# Shaping a nanobody against Imm1

The target was the immunity protein Imm1 from Variovorax, possibly a single domain of it: MIDVTLNGELRAVASPQALRTALARFDADLPHYELWLCVPDGPSLCMLRSGPDAWLMHLRHPGDPGFTSEGDTARDGVAHYTLSNGQVDEYPLAWCIGLPRCHDAVVHFFASAGGRFDGVAWRES

The starting binder was a nanobody: QVQLVESGGGLVQAGDSLRLSCAASGRTFGLRSYGWFRQAPGKERERVASIRGLLGTTDYADSVKGRFTISRDNAKRTLYLQMNTLKPEDTAVYYCAAGWASRLDYWGQGTQVTVSS

Predicted complex (target, then binder):
């Protein structure tokens, strides 16, 4: 079973289709969020979103340095993300990819029980 | 696997100072979340201090504010905890931790700090 946590709150998600519908609603209803998908004792995926900017981090297991999404490497600067614990982090705009591609990666992770989506350019941290 | 190696613990007297170090790896050192945690016998692990983001924003537990300082050296990929005016209640195993966003999911082995009265 994959745990889906939106801003620290566990969400019941029955199918990949339900997840895609939920993501569209999350984007419509929230200005920012931290989304985690976790396979217990296995891989995890985080999507951090702040307005139009979002990026992904994939962990193969606990303690993994991880893989970050690679977007437009010509983008300088950072975006600010409000985390589920209330703190604000800064991350490079160069890591951000479009929201539809973020959704594809999130749904793929869910449907494949932890797979890393090949439609994203990943960089090992 | 991210490597976190603590050092600098030991036995000291109340009022002494001690500096803990944590050697970390990876090209994203300055972008990850880091913290120092401690666990005294019979107690739950508690956050002592954290440092995060490109600006190095810090946060401290109330019990250590004004006495402890977290810092980092990005070139050396090393996290520090300067502990001043140590008290017996600071006695604990101190752990360096790292993670992403709101999660700290990887821990070092810990280093013992014992403060005698």
């Amino acid at each position: 079973m994959i745990d889906v946590t939106l801003n620290g709150e566990l969400r019941a998600v029955a199918s990949p289709q339900a997840l895609r519908t939920a993501l569209a609603r999350f984007d419509a209803d929230l200005p920012h969020y931290e989304l985690w998908l976790c396979v217990p004792d296995g891989p995890s995926l985080c999507m951090l979103r702040s307005g139009p900017d979002a990026w992904l981090m994939h962990l193969r297991h606990p303690g993994d340095p991880g893989f970050t999404s690679e977007g437009d490497t010509a983008r300088d600067g950072v975006a600010h993300y409000t985390l589920s614990n209330g703190q604000v982090d800064e991350y490079p705009l160069a890591w951000c990819i479009g929201l539809p591609r973020c959704h594809d990666a999130v749904v793929h992770f869910f449907a494949s029980a932890g797979g890393r989506f090949d439609g994203v350019a990943w960089r090992e941290s | 696997q991210v490597q976190l190696v603590e050092s600098g613990g030991g036995l000291v007297q109340a009022g002494d100072s001690l500096r803990l170090s944590c050697a970390a790896s990876g090209r994203t050192f300055g972008l990850r979340s880091y913290g120092w945690f401690r666990q005294a016998p019979g107690k739950e692990r508690e956050r002592v201090a954290s440092i995060r983001g490109l600006l190095g924003t810090t946060d401290y537990a109330d019990s250590v504010k004004g006495r402890f300082t977290i810092s980092r050296d990005n070139a050396k990929r090393t996290l520090y905890l300067q502990m001043n005016t140590l008290k017996p209640e600071d006695t604990a195993v101190y752990y360096c931790a790292a993670g992403w966003a709101s999660r700290l999911d990887y821990w070092g082995q810990g280093t013992q700090v014992t403060v005698s009265s």

Both chains are numbered sequentially, without antibody numbering. All structures and binding effects here came from computation rather than measurement.

The binder's CDR3 loop lay across the target's strands, with W100 against target W55, M57 and Y91, S102 hydrogen-bonded to target E34, and R103 on target W36. In CDR2, R52 formed a salt bridge with target D89, while CDR1 rested on target W95. Each mutant was made from the running best, initially this design, and compared with it.

## 1. R52K + W100L

R52K + W100L was predicted to be tolerated. Lysine hydrogen-bonded to target Q87 but gave up the D89 salt bridge. The smaller leucine still touched target W55, M57 and Y91, losing T68, W95 and a bond to the P65 backbone. New hydrogen bonds from binder R27 may have compensated. The starting design stayed.

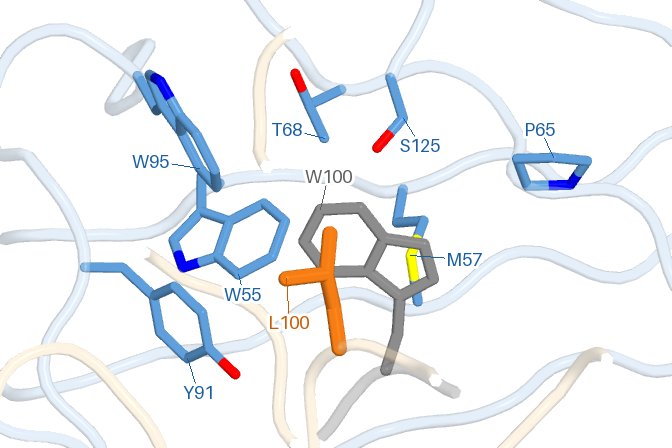
W100L near target W55, M57 and Y91, with the old side chain gray, the new one orange and target residues blue. Each close-up shows one of several predicted models, with close polar atoms joined by dashes; the discussion ignores those that don't recur across predictions.

## 2. T28S + R103Y

The prediction for T28S + R103Y was damaging. In CDR1, serine traded packing on target W95 for a hydrogen bond to S125. Tyrosine lay on target W36 as arginine had, though without its charge. These contacts did not clearly explain the decline.

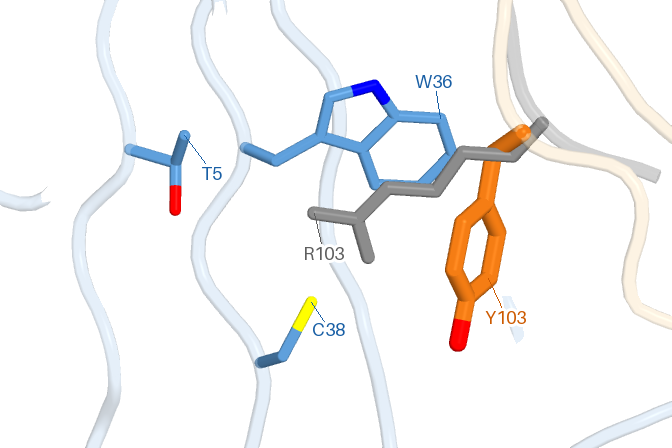
R103Y with target T5, W36 and C38.

## 3. T28V + L31G

T28V + L31G came out as tolerated, with no predicted gain. Valine moved from target W95 to S125, and glycine gave up leucine's packing on target P92 and W95. That patch therefore seemed dispensable, although binder R32 also gained a hydrogen bond. Neither swap was kept.

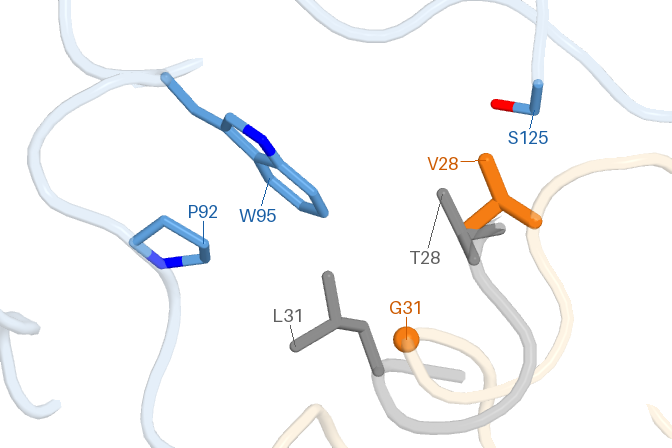
T28V + L31G near target P92, W95 and S125.

## 4. R52Q + T57G

R52Q + T57G was predicted to be advantageous and became the running best. Glutamine gave up the salt bridge to target D89 and packed on L83 and Q87, while glycine only grazed Q87. The backbones of binder G53 and L54 now hydrogen-bonded to target D89, suggesting that smaller side chains let CDR2 settle against this strand.

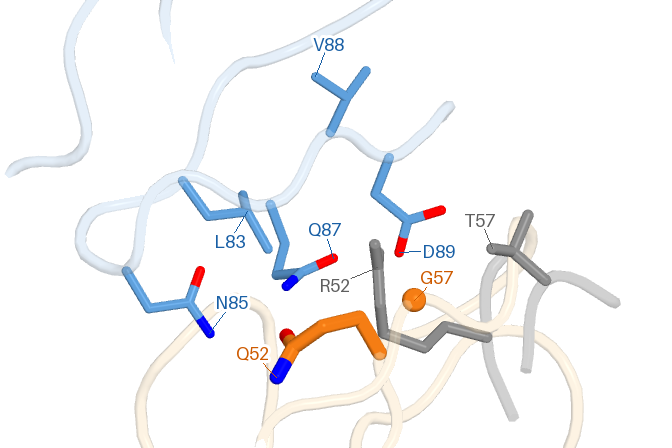
R52Q + T57G beside target L83, Q87 and D89.

## 5. L31R + S102D + R103H

L31R + S102D + R103H was predicted to be severely damaging, and no reliable binding arrangement emerged. In the running best, L31 touched target W95, S102 bonded to E34, and R103 lay on W36 and C38 while bonding to S44. Aspartate beside target E34 could have caused charge repulsion, but any of the swaps might have contributed.

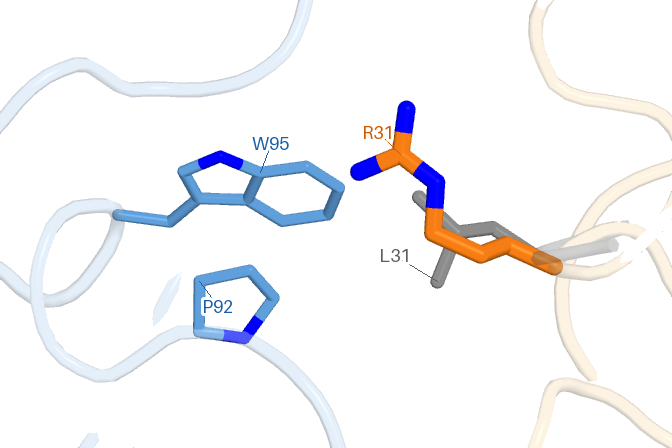
L31R near target P92 and W95, with the mutant laid onto the earlier design's pose.

## 6. Q52Y + S102T

With Q52Y + S102T, the predicted effect was advantageous, and both swaps were carried forward. Tyrosine retained the packing on target Q87 but not L83. Threonine preserved serine's hydrogen bonds to target E34 and added packing on E34, L83, S84 and N85. Its extra methyl plausibly filled space without sacrificing the hydroxyl.

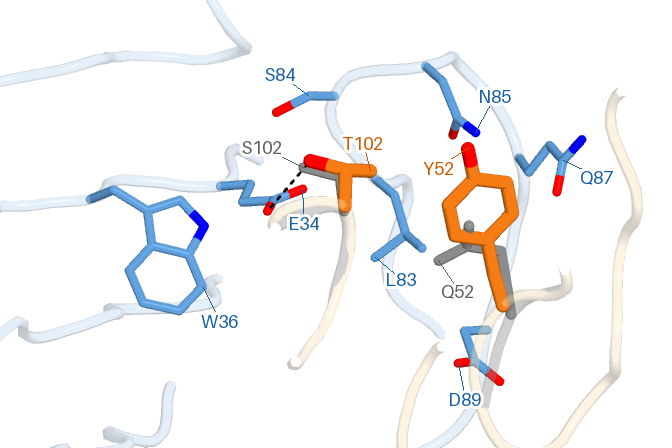
S102T + Q52Y among target E34, L83, S84, N85 and Q87.

## 7. A101L + R103I

A101L + R103I proved damaging in the prediction. Leucine reached beyond target E34 into a hydrophobic pocket of W36, C46, L48 and Y91, but neighboring binder W100 lost packing on target W36, W55 and W95. Isoleucine held target W36 while losing C38 and the S44 hydrogen bond. Those losses may have outweighed the pocket filling.

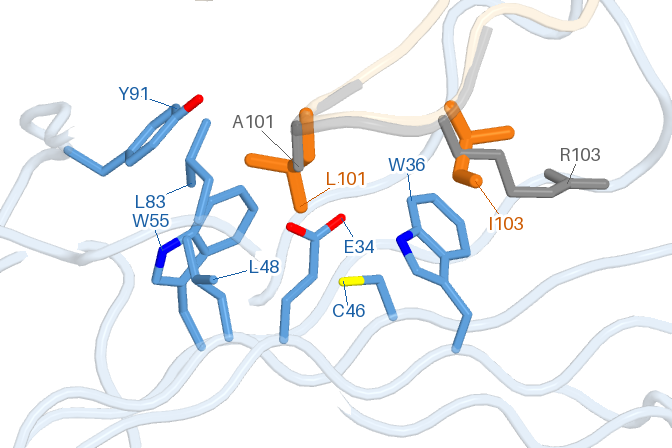
A101L + R103I with target E34, W36, C46, L48 and Y91.

## 8. G57L + D105E + Y106F

G57L + D105E + Y106F was predicted to be damaging. Leucine added packing on target Q87, and glutamate touched P62 as aspartate had. Phenylalanine kept target G63 but lost P62. Binder R103 also lost its bond to target S44, so a disturbed CDR3 was one possible cause.

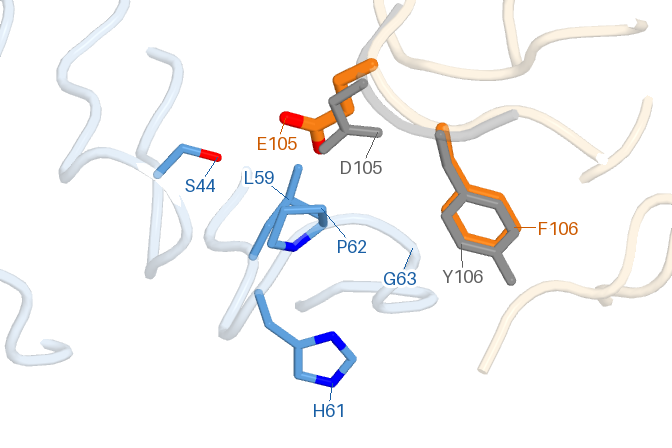
D105E + Y106F near target H61, P62 and G63.

## 9. R32Y + R103Y

The modelled effect of R32Y + R103Y was strongly damaging, leaving no trustworthy pose. Binder R32 had bonded to the backbone of target P65, and R103 to target S44. Two rigid rings perhaps could not reproduce the reach and charge of these arginines.

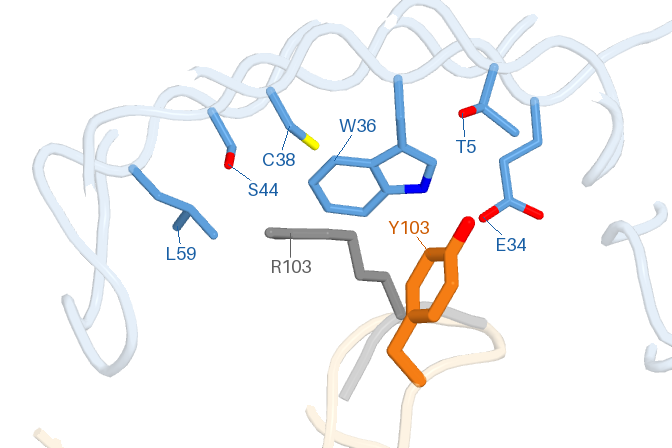
R103Y with target W36, C38, S44 and L59.

## 10. T102I + Y106P

T102I + Y106P was also computed to be severely damaging. Isoleucine, branched like threonine but lacking a hydroxyl, lost both hydrogen bonds to target E34. Proline gave up tyrosine's contacts with target P62 and G63 and may have constrained the backbone. The binder shifted, and its V2 came away from target G63.

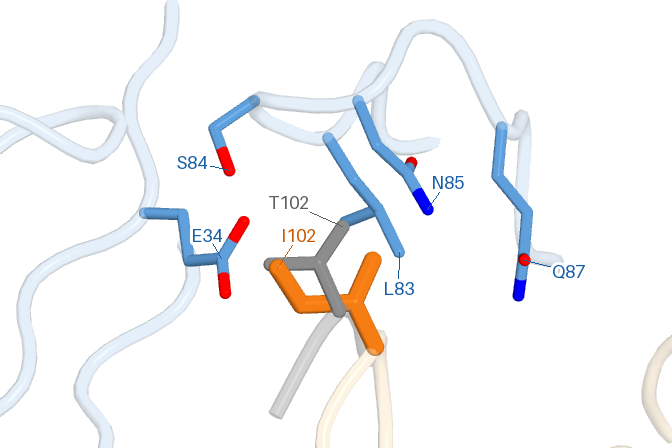
T102I beside target E34, L83, S84 and N85.

## 11. Y52F + T102R + Y106D

For Y52F + T102R + Y106D, the prediction was heavily damaging. Phenylalanine only brushed target Q87, where tyrosine had packed, and aspartate kept G63 but lost P62. Arginine formed a salt bridge with target D89 while abandoning E34. Binder V2 and R32 lost hydrogen bonds too, and the new charge pair apparently could not compensate.

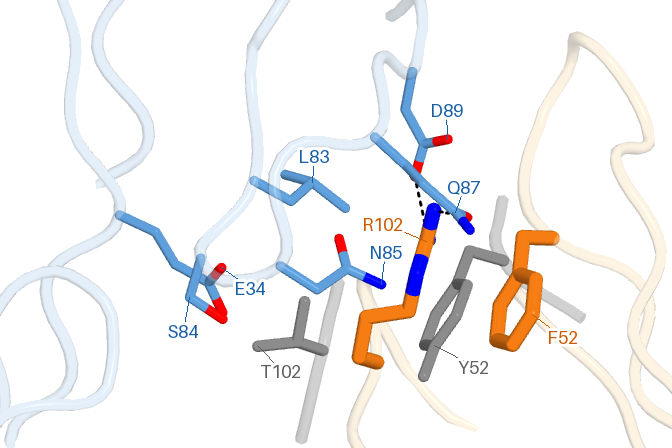
T102R + Y52F near target E34, N85, Q87 and D89.

## 12. Y52L + L55R

Y52L + L55R was predicted to be damaging. Arginine kept the old leucine's contacts with target V88, D89 and E90 and added a salt bridge to E90. Leucine at binder position 52, however, hardly reached target Q87. The lost ring packing may have mattered more, since exposed salt bridges often contribute little.

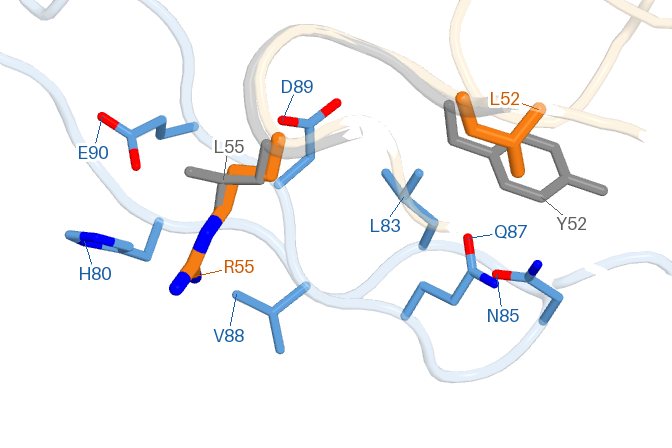
L55R + Y52L along target Q87, V88, D89 and E90.

## 13. L55S + G57S + R103F

L55S + G57S + R103F had a damaging predicted effect. Both serines bonded to the backbone of target V88, but leucine's packing on V88 and E90 disappeared. Phenylalanine covered target W36, C38 and L59 without arginine's bond to S44. The added hydrogen bonds may have done little more than replace bonds to water.

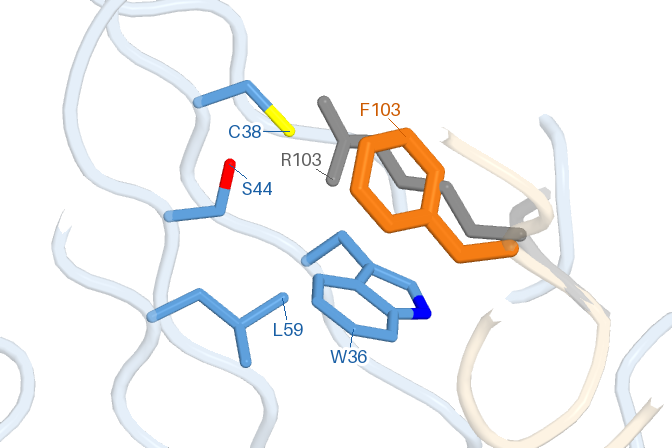
R103F with target W36, C38, S44 and L59.

## 14. G53Q + L54N + D59Y

G53Q + L54N + D59Y was modelled as severely damaging. Glutamine scarcely touched target E90, and neither asparagine nor tyrosine made steady contact. Binder positions 54 and 55 both lost their backbone bonds to target D89. Glycine permits backbone angles that other residues resist, so replacing it may have distorted CDR2.

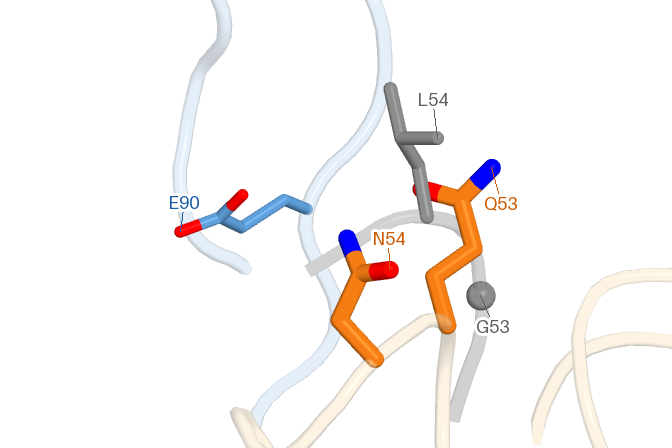
G53Q + L54N near target E90, with the old binder laid onto the new pose.

## 15. W100Y + A101F + L104F

W100Y + A101F + L104F was predicted to be advantageous and became the running best. Where alanine had touched only target E34, F101 also packed on W36, C46, L48, W55, M57, L83 and Y91. Binder Y100 ceded target W55, Y91 and W95, kept W36, M57 and L59, and bonded to the P65 backbone. Position 104 made no steady contact before or after. The smaller ring at 100 may have made room at 101, which would fit the apparent clash between leucine and tryptophan in mutant 7.

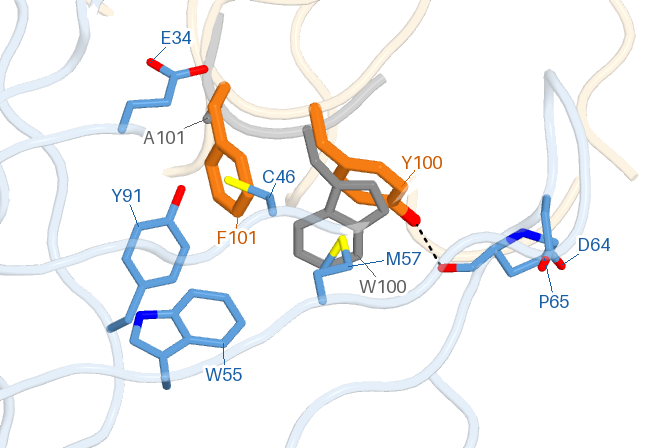
W100Y + A101F among target E34, C46, W55, M57, P65 and Y91.

## 16. T28F + R103F

T28F + R103F was predicted to be damaging. F28 lost threonine's packing on target P65 and S125, and neighboring binder R27 lost contacts with both. Binder F103 retained target W36 and C38 but could not hydrogen-bond to S44. Either change could have accounted for the decline.

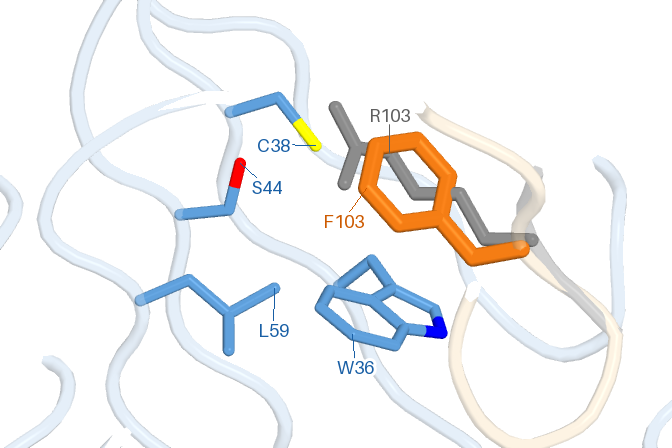
R103F beside target W36, C38 and S44.

## The final design

Mutant 15 was the overall best: QVQLVESGGGLVQAGDSLRLSCAASGRTFGLRSYGWFRQAPGKERERVASIYGLLGGTDYADSVKGRFTISRDNAKRTLYLQMNTLKPEDTAVYYCAAGYFTRFDYWGQGTQVTVSS

It carried R52Y + T57G + W100Y + A101F + S102T + L104F. Its predicted binding was far better than at the start, and its interface was modelled with confidence.

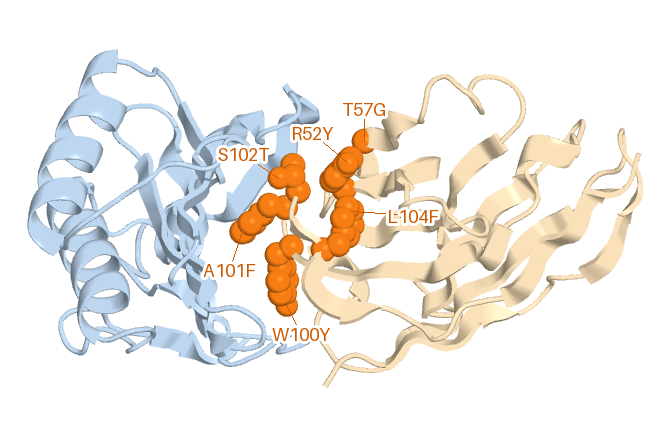
The final complex, with the target pale blue, the binder pale orange and side chains differing from the start as orange spheres.

## What this target wants

Swaps always came in groups, so preferences at single positions are inferences. The predictions favor a CDR3 that fills the hydrophobic pocket around target W36, L48, W55, M57 and Y91, with phenylalanine at binder position 101 beside tyrosine at 100. Position 102 suits a small hydroxyl side chain, especially threonine, facing target E34. Arginine at 103 can both cover target W36 and bond to S44, and every mutant replacing it fared worse.

In CDR2, the predictions favor tyrosine at 52 against target Q87, glycines at 53 and 57, and leucine at 55, with backbone bonds to target D89. At the other edge, they favor keeping binder R32 and Y106 near target G63. They argue against losing the hydroxyl at 102, disturbing the CDR2 backbone, or trading close packing for new salt bridges.